# Fitting an antibody to a helical patch on a Breznakia recombinase

How does an antibody cover a surface that is both charged and greasy? This site on the DNA invertase Pin-like site-specific DNA recombinase from Breznakia is mostly helical, and it mixes acidic side chains and an arginine with tyrosines and aliphatic residues. Burying nonpolar surface is generally favorable, but taking water away from a charge costs energy unless a partner replaces it.

The target sequence is: MTKIKFIAVYTHEGNGTNHLTDHEDCYAFLGAYELKYGTKNYAEKDIESEEKPQLLDLQYDMRDGLVSLVVVSELSRLATTKTELKNYLNIFKENNIGLVSLKEKIEIDFEDSIKQ

The starting binder is an antibody Fv, with heavy and light variable domains: VH: QVQLQQPGAEVVKPGASVRLSCKASGYTFTSYYMNWVKQRPGQGLEWIGNINPENGETNHNEKFKSKATLTADTSSSTAYMQLSSLTSDDSAVYYCARQDQKYGAFDYWGQGTTLTVSS VL: DVQMTQSPASLSVSVGETVTITCRASENILGFLAWYQQKQGKSPQLLVYAVSKLEAGVPSRFSGSGSGTQYSLKINSLQSEDFGSYYCQHVLNIPFTFGSGTKLEIK

Modelled complex:
Amino acid sequence: MTKIKFIAVYTHEGNGTNHLTDHEDCYAFLGAYELKYGTKNYAEKDIESEEKPQLLDLQYDMRDGLVSLVVVSELSRLATTKTELKNYLNIFKENNIGLVSLKEKIEIDFEDSIKQ
Amino acid sequence: QVQLQQPGAEVVKPGASVRLSCKASGYTFTSYYMNWVKQRPGQGLEWIGNINPENGETNHNEKFKSKATLTADTSSSTAYMQLSSLTSDDSAVYYCARQDQKYGAFDYWGQGTTLTVSS
Amino acid sequence: DVQMTQSPASLSVSVGETVTITCRASENILGFLAWYQQKQGKSPQLLVYAVSKLEAGVPSRFSGSGSGTQYSLKINSLQSEDFGSYYCQHVLNIPFTFGSGTKLEIK
């Protein structure tokens, strides 16, 4: 059974005063893909907290088969250590999820993942 | 309304096999992994393994791979665990538990079957 | 395999006190963590899932927190019905191992 999937945009929006750059950059990258495939924005509001509740919700949505692609402004939004990055890459592989990271210019399985 | 029904007790002799049952009701049986958990008297919880009732696929804690065989009968909404070559170390309470699809937590548990392996 | 180290193993406290139980994973489990309560002679019951989400019917005096390898369950203003054993469990990958448990006893 194939679930209808969406593109996940994960952003660090700050505590209300500097929250626009990630969102604007990620959605500018997506352009028309936003409307064609649907998106869900996971916006962290308290970016100084070590508890990333939006990232946690994203992780569970990825394992639930709801996510086709993850878009972030930069890799450090997802992972600050090599071990964390390895764990996320495994989740992406196990669930056939693409990754776009704008700063590093990374596009892994971008168009293939969203056409499913 | 979700219920997992297990027999309360089983007494068996060393060297025998036993098949423990877990009858599910109140939800779509084939949509959720069923897990089995061991608890020796006064001890903690050990994950034994699980089964996907839709296709029969199983996963085991390596410690229990040769000890436990997991099956499911979709027509009766019943999961089974067969324990082989029983020893006194197998005396424990055995729980079945449903695994939530999204969060993976064990959201509903049976009341447990107390297995006594006694000569 | 991910090992779950839980502390304390037991704790003797009075009604009204605040209790914190901790759980450490041998690897980053990315918040794939649940907590269970087991009262004497009963089966375990899901208490907290996804680190901090309370199962339906769980009182708000329970709270979960943590990330990475370090997680905590906090019980504010302990009630008499809270005595029993508590277990953490990771649900990142198989085997889905449990912590060794914390027995919460009345003082």
């Amino acid at each position: 059974m194939t679930k209808i999937k969406f593109i996940a945009v994960y952003t660090h929006e700050g505590n209300g005063t500097n929250h626009l750059t990630d969102h604007e950059d990620c959605y500018a990258f997506l352009g028309a893909y936003e409307l064609k495939y649907g998106t869900k924005n996971y916006a962290e509001k308290d970016i100084e907290s070590e508890e990333k509740p939006q990232l946690l919700d994203l992780q569970y949505d990825m394992r639930d088969g709801l996510v086709s692609l993850v878009v972030v402004s930069e890799l450090s939004r997802l992972a600050t250590t090599k071990t964390e990055l390895k764990n996320y890459l495994n989740i992406f592989k196990e669930n056939n999820i693409g990754l776009v990271s704008l700063k590093e210019k990374i596009e892994i399985d971008f168009e293939d993942s969203i056409k499913q | 309304q979700v219920q997992l029904q297990q027999p309360g007790a089983e007494v068996v002799k060393p060297g025998a096999s036993v098949r423990l049952s877990c009858k599910a009701s109140g939800y779509t049986f084939t949509s959720y992994y069923m897990n089995w958990v061991k608890q020796r008297p006064g001890q903690g919880l050990e994950w034994i393994g699980n089964i996907n009732p839709e296709n029969g696929e199983t996963n085991h804690n390596e410690k229990f791979k040769s000890k436990a065989t997991l099956t499911a009968d979709t027509s009766s909404s019943t999961a089974y665990m067969q324990l082989s070559s029983l020893t006194s170390d197998d005396s424990a309470v055995y729980y079945c538990a449903r695994q939530d699809q999204k969060y993976g937590a064990f959201d509903y548990w049976g009341q447990g079957t107390t297995l006594t392996v006694s000569s | 395999d991910v090992q779950m180290t839980q502390s304390p193993a037991s704790l003797s406290v009075s009604v009204g006190e605040t209790v914190t139980i901790t759980c450490r994973a041998s690897e980053n489990i990315l918040g794939f963590l649940a907590w269970y309560q087991q009262k004497q002679g009963k089966s375990p019951q899901l208490l907290v899932y996804a680190v901090s989400k309370l199962e339906a019917g769980v009182p708000s005096r329970f709270s979960g927190s943590g990330s990475g390898t370090q997680y905590s369950l906090k019980i504010n203003s302990l009630q008499s019905e809270d005595f029993g054993s508590y277990y953490c469990q990771h649900v990142l990958n198989i085997p889905f191992t449990f912590g060794s448990g914390t027995k919460l006893e009345i003082k």

Every statement about binding comes from a prediction of the interface, so structures and outcomes alike are computed rather than measured. Binder residues carry H: for the heavy chain or L: for the light chain, and target residues have no prefix. Numbering is sequential along each chain and follows no antibody scheme.

## Step 1: H:E54G/L:L92S

Computed against the starting design, H:E54G/L:L92S is negative for binding. H:E54, in CDR-H2, has no stable contact with the target, while L:L92, in CDR-L3, makes a backbone hydrogen bond to R63. Serine could in principle keep that bond, but the variant cannot be placed reliably on the target. The contacts do not explain the loss, and neither change is kept.

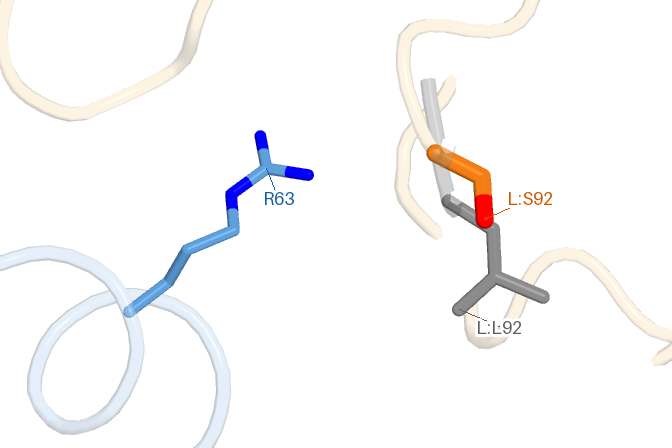
L:L92S is shown near R63, with the old side chain gray, the new one orange and the target residue blue. Each close-up shows one of several predicted models, with close polar atoms joined by dashes; the text follows the consensus of the predictions, so the two can differ.

## Step 2: L:F32V

L:F32V greatly weakens predicted binding to the target. The phenylalanine, in CDR-L1, lies against Q59, Y60, R63 and I91. With valine, no dependable arrangement of the complex emerges. A short, branched side chain probably cannot span the surface that the ring covers.

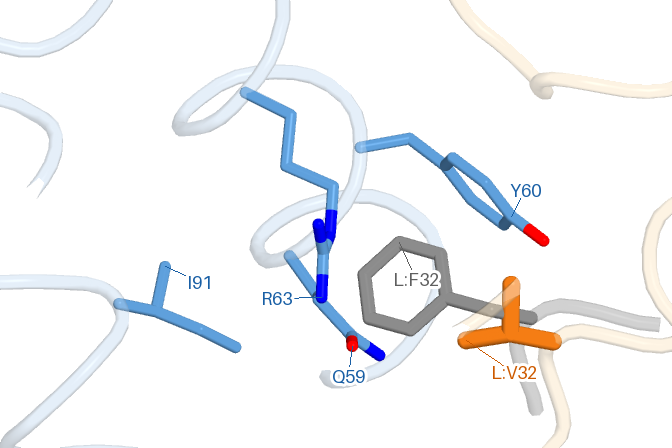
L:F32V is shown with target residues Q59, Y60, R63 and I91.

## Step 3: L:G31R

When you put L:G31R into the binder, predicted affinity roughly holds. This CDR-L1 position keeps its backbone hydrogen bond to Y60, and the arginine adds hydrogen bonds to the backbone of E51 and K52 while resting against K52 and L56. Elsewhere, L:V51 leaves L56, and the hydrogen bonds from L:S67 to E50 and from L:L92 to R63 disappear. Gains and losses appear to cancel, and glycine stays.

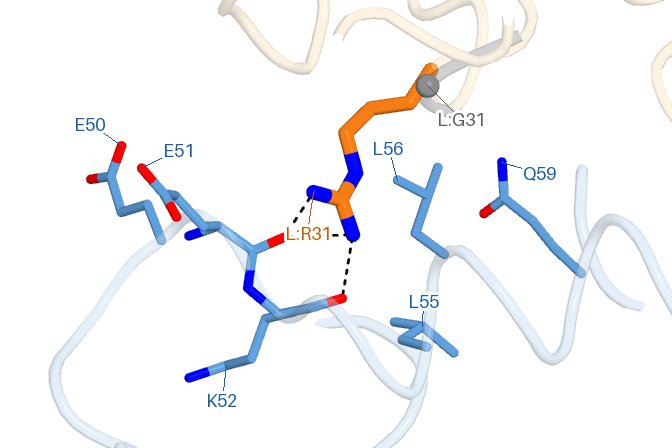
L:G31R is shown with target residues E50, E51, K52, L55, L56 and Q59.

## Step 4: H:Y33W/H:Q99E

Relative to the starting design, H:Y33W/H:Q99E is computed to be strongly negative for binding. Neither H:Y33 in CDR-H1 nor H:Q99 in CDR-H3 touches the target consistently, and the variant has no trustworthy placement. Extra bulk or a new charge might disturb the binder's loops, but direct contacts offer no explanation.

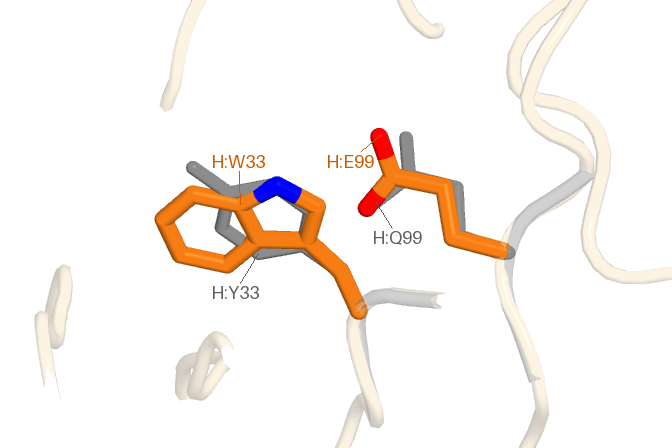
H:Y33W/H:Q99E is laid onto the earlier design's pose, with no target residue close enough to draw.

## Step 5: L:F32L

L:F32L sharply weakens modelled binding. The ring that covers Q59, Y60, R63 and I91 is gone, and the binder's position again becomes uncertain. Leucine is longer than valine and also nonpolar, so hydrophobicity alone seems insufficient here. A flat aromatic face may fit better beside the target's tyrosine and arginine.

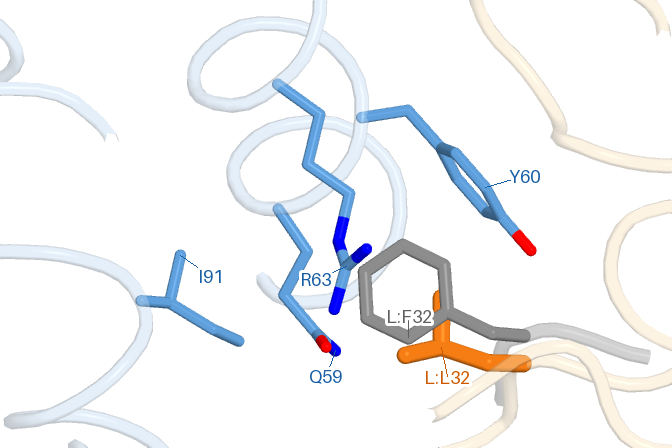
L:F32L is shown among target residues Q59, Y60, R63 and I91.

## Step 6: L:F32Y/L:A50W

With L:F32Y/L:A50W in the binder, predicted affinity falls steeply. L:F32 and L:A50, the latter in CDR-L2, both lie against Y60, and the variant gives no well-defined complex. Tryptophan could crowd a space that suits a methyl group, although this pair alone cannot tell us which change is responsible.

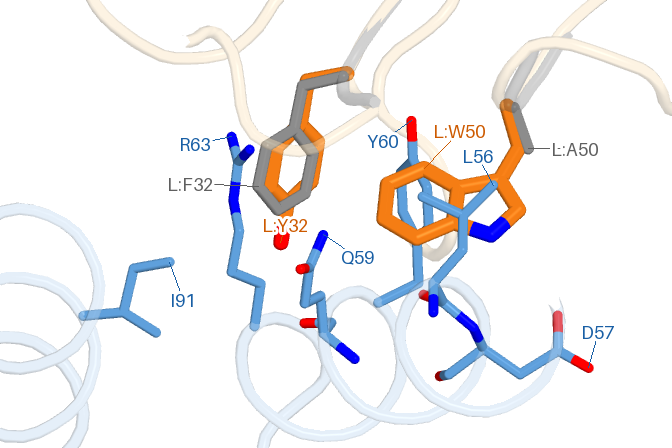
L:F32Y/L:A50W is laid onto the earlier design's pose beside target residues L56, D57, Q59, Y60, R63 and I91.

## Step 7: H:Y103N

Compared with the starting design, H:Y103N is strongly negative for computed binding. H:Y103, in CDR-H3, rests against Y60, and with asparagine the binding geometry is unresolved. A small polar amide is probably a poor substitute for a broad ring against another tyrosine.

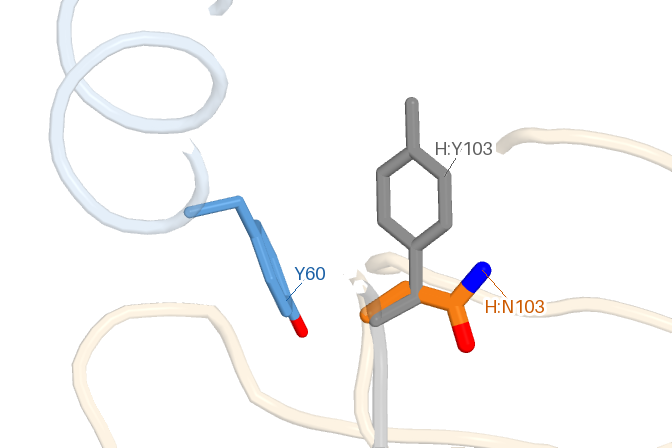
H:Y103N is laid onto the earlier design's pose beside target residue Y60.

## Step 8: H:K102R

H:K102R greatly weakens predicted binding. This CDR-H3 lysine lies along Y60 and D64 and forms a salt bridge with D61. Arginine preserves the charge, yet the variant cannot be positioned with confidence. The inference is that shape also matters: a wide, flat guanidinium group may not fit where lysine's compact tip does.

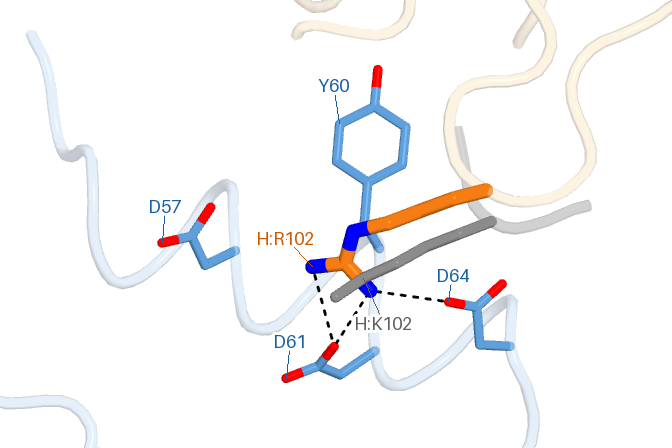
H:K102R is shown with target residues D57, Y60, D61 and D64.

## Step 9: L:L30V

When you introduce L:L30V, expected affinity falls. L:L30, in CDR-L1, hydrogen-bonds to Q59 through its backbone and reaches N87 and Y88 with its side chain. The variant's placement is uncertain, but valine may simply be too short for that reach. The starting design remains the best design so far.

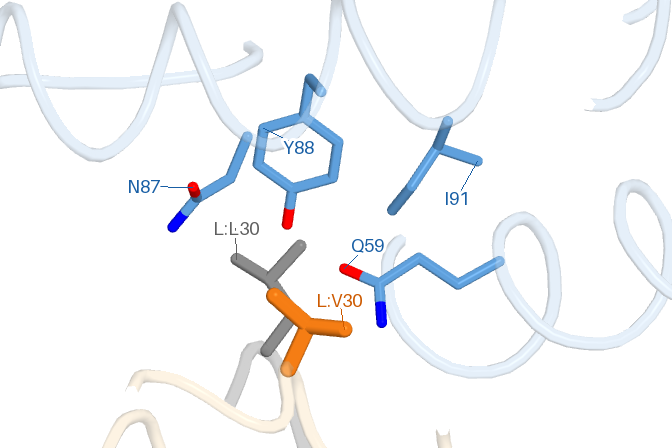
L:L30V is shown with target residues Q59, N87, Y88 and I91.

## Step 10: L:V91D

Computed against the starting design, L:V91D is positive for binding. The valine, in CDR-L3, engages R63 only through a backbone hydrogen bond. Aspartate keeps that bond and adds a salt bridge to the same arginine, while neighboring L:L92 loses its backbone bond to it. Pairing the charge plausibly outweighs that loss, and L:V91D is carried forward.

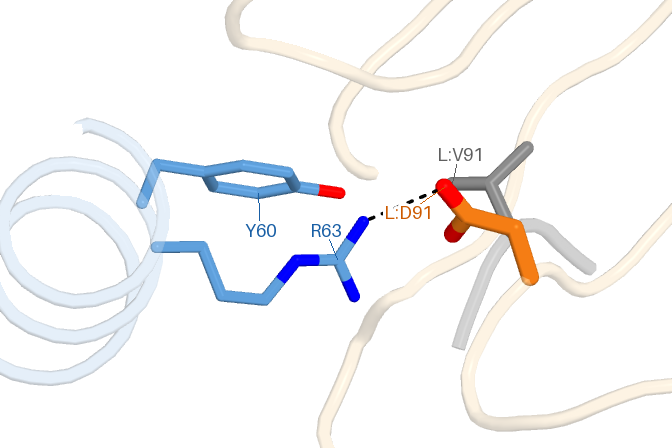
L:V91D is shown with target residues Y60 and R63.

## Step 11: L:F32Y/L:D91Y

L:F32Y/L:D91Y weakens predicted binding relative to the best design so far. L:Y32 still covers Q59, Y60 and R63, but not I91. L:Y91 gives up the salt bridge and backbone bond to R63, instead lying against Y60 and hydrogen-bonding to it.

L:L92 regains its bond to R63, but H:K102 leaves Y60, and the hydrogen bonds from L:N28 to E84 and from L:S67 to E50 are lost. The missing salt bridge is a plausible cause, though this step alone does not isolate it. The pair is dropped.

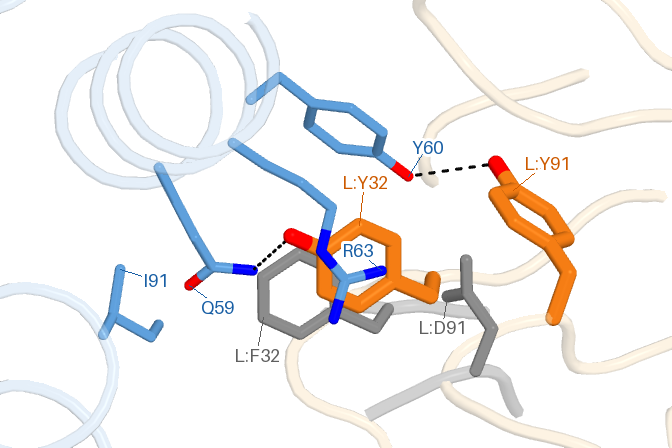
L:F32Y/L:D91Y is shown with target residues Q59, Y60, R63 and I91.

## Step 12: H:Y103L

When you put H:Y103L into the binder, modelled affinity drops sharply. The ring against Y60 is removed, and no reliable complex is predicted. Since a polar and an aliphatic replacement both fare badly, the contact probably depends on tyrosine's size or shape.

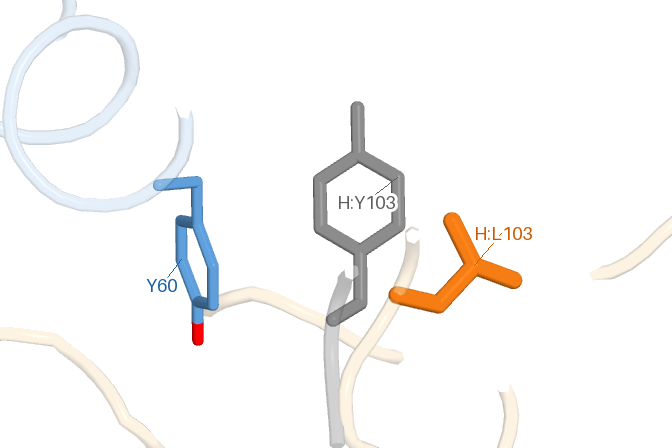
H:Y103L is laid onto the earlier design's pose near target residue Y60.

## Step 13: H:Y103F/L:D91G

Against the best design so far, H:Y103F/L:D91G is computed to be strongly negative for binding. One change removes the hydroxyl from the ring touching Y60. The other removes the carboxylate paired with R63 and may loosen CDR-L3. The variant has no settled placement, and because the changes come together, we cannot conclude that the hydroxyl is essential.

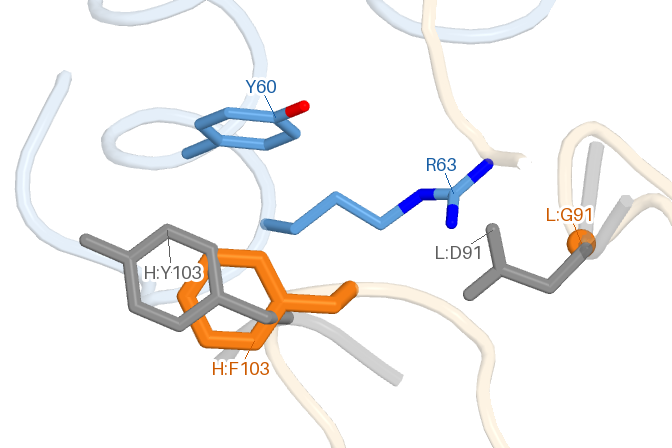
H:Y103F/L:D91G is shown with target residues Y60 and R63.

## Step 14: L:F32Y

L:F32Y on its own strengthens predicted binding and is carried forward. The ring stays against Y60 and R63 but no longer lies on Q59 or I91. L:L30 also loses Y88, and the hydrogen bonds from L:N28 to E84 and from L:S67 to E50 vanish. These contacts do not explain the gain, although a hydroxyl may suit the polar surroundings.

This design differs from that of step 11 only at light position 91, which assigns that earlier loss to L:D91Y. It also casts suspicion on L:A50W in step 6, less firmly because that variant still has L:V91.

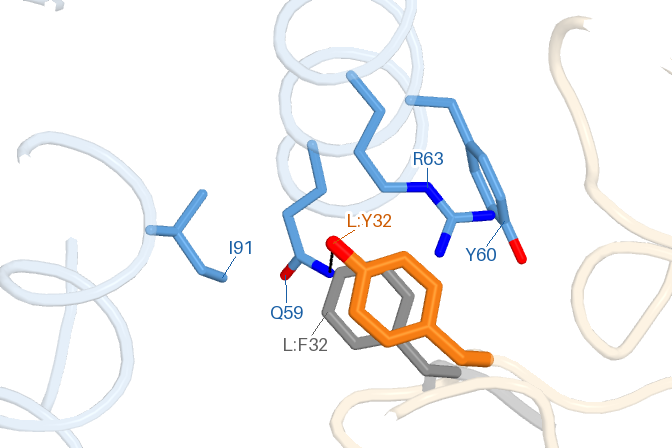
L:F32Y is shown with target residues Q59, Y60, R63 and I91.

## Step 15: L:Y32E

With L:Y32E in the binder, predicted affinity falls. Glutamate trades the ring's packing against Y60 and R63 for a hydrogen bond to Q59 and a salt bridge with R63. L:L30 regains Y88, but L:D91 loses both its salt bridge and its backbone bond to R63. The acids seem to compete for the arginine, so the new ion pair merely replaces an old one. Tyrosine stays.

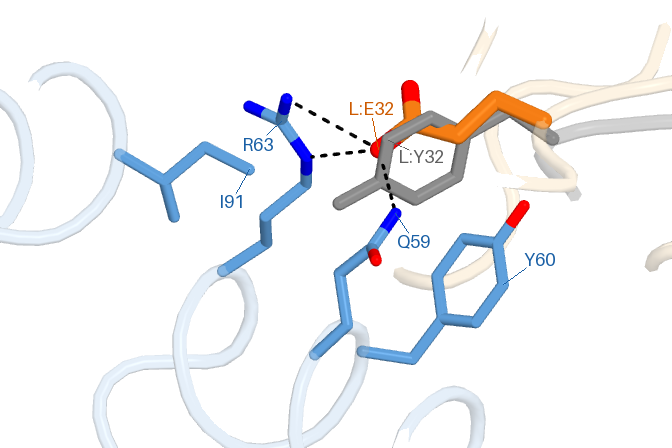
L:Y32E is shown beside target residues Q59, Y60, R63 and I91.

## Step 16: H:Q101K/L:L30M

Computed against the best design so far, H:Q101K/L:L30M is positive for binding. L:M30 keeps the backbone bond to Q59 and the contact with N87, and it restores packing against Y88, perhaps through its longer, flexible side chain.

In CDR-H3, H:Q101 has no lasting contact and H:K101 only grazes R63, but adjacent H:K102 gains a backbone hydrogen bond to R63. Added positive charge might also suit this acidic site. Neither change can be credited alone, and both are carried forward.

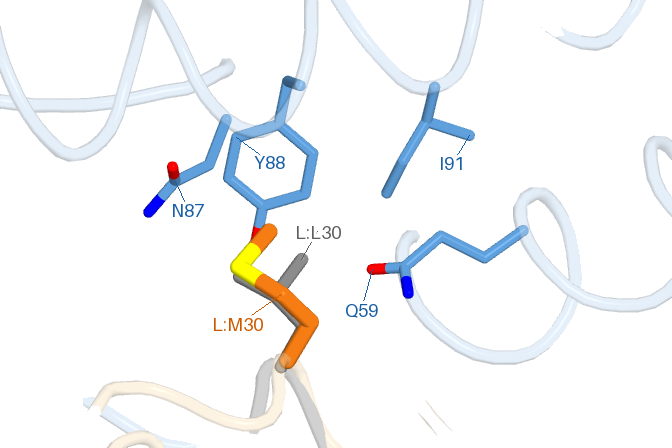
L:L30M is shown with target residues Q59, N87, Y88 and I91.

## Step 17: H:K102N

H:K102N greatly weakens modelled binding. In the best design so far, the lysine lies along Y60 and D64, forms salt bridges with D61 and D64, and bonds to R63 through its backbone. Asparagine retains only the packing against D64. It apparently lacks both the reach and the charge for this position, so lysine stays.

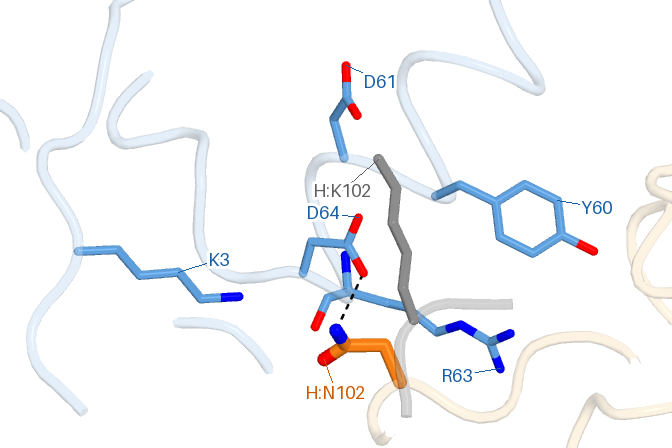
H:K102N is shown with target residues K3, Y60, D61, R63 and D64.

## The design with H:Q101K/L:L30M/L:F32Y/L:V91D

The best design overall comes from step 16. Its interface is modelled with confidence, and its predicted binding is far better than that of the starting design.

Its sequence is: VH: QVQLQQPGAEVVKPGASVRLSCKASGYTFTSYYMNWVKQRPGQGLEWIGNINPENGETNHNEKFKSKATLTADTSSSTAYMQLSSLTSDDSAVYYCARQDKKYGAFDYWGQGTTLTVSS VL: DVQMTQSPASLSVSVGETVTITCRASENIMGYLAWYQQKQGKSPQLLVYAVSKLEAGVPSRFSGSGSGTQYSLKINSLQSEDFGSYYCQHDLNIPFTFGSGTKLEIK

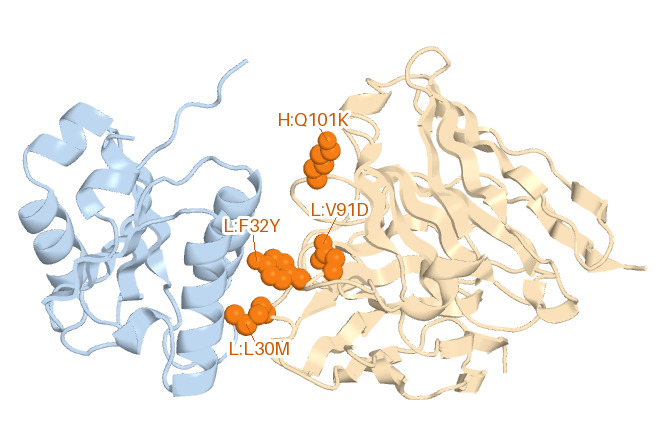
The whole final complex is shown with the target pale blue, the binder pale orange and the side chains of H:Q101K/L:L30M/L:F32Y/L:V91D as orange spheres.

## What this target wants from a binder

The predictions favor an interface built around Y60 and R63. Tyrosines at heavy position 103 and light position 32 both lie against Y60, and L:Y32 also covers R63 and, in the final model, hydrogen-bonds to Q59. Around these rings, the favored charges are specific: lysine at heavy position 102 for D61 and D64, and aspartate at light position 91 for R63.

Toward the edge, a long nonpolar side chain at light position 30 appears to suit N87 and Y88, although methionine is tested only alongside H:K101. Supporting contacts run from L:G31 and L:A50 to Y60, from L:V51 to L56, from L:K53 to D57, and from framework residues L:G66 and L:S67 to the loop carrying E50 and E51.

The predictions disfavor replacing either ring with a nonaromatic side chain, swapping H:K102 even for arginine, shortening light position 30, or adding an acid that displaces L:D91 from R63. Bulk at light position 50 is suspect too. Judge each new contact together with the ones it displaces, since an added bond need not raise predicted affinity.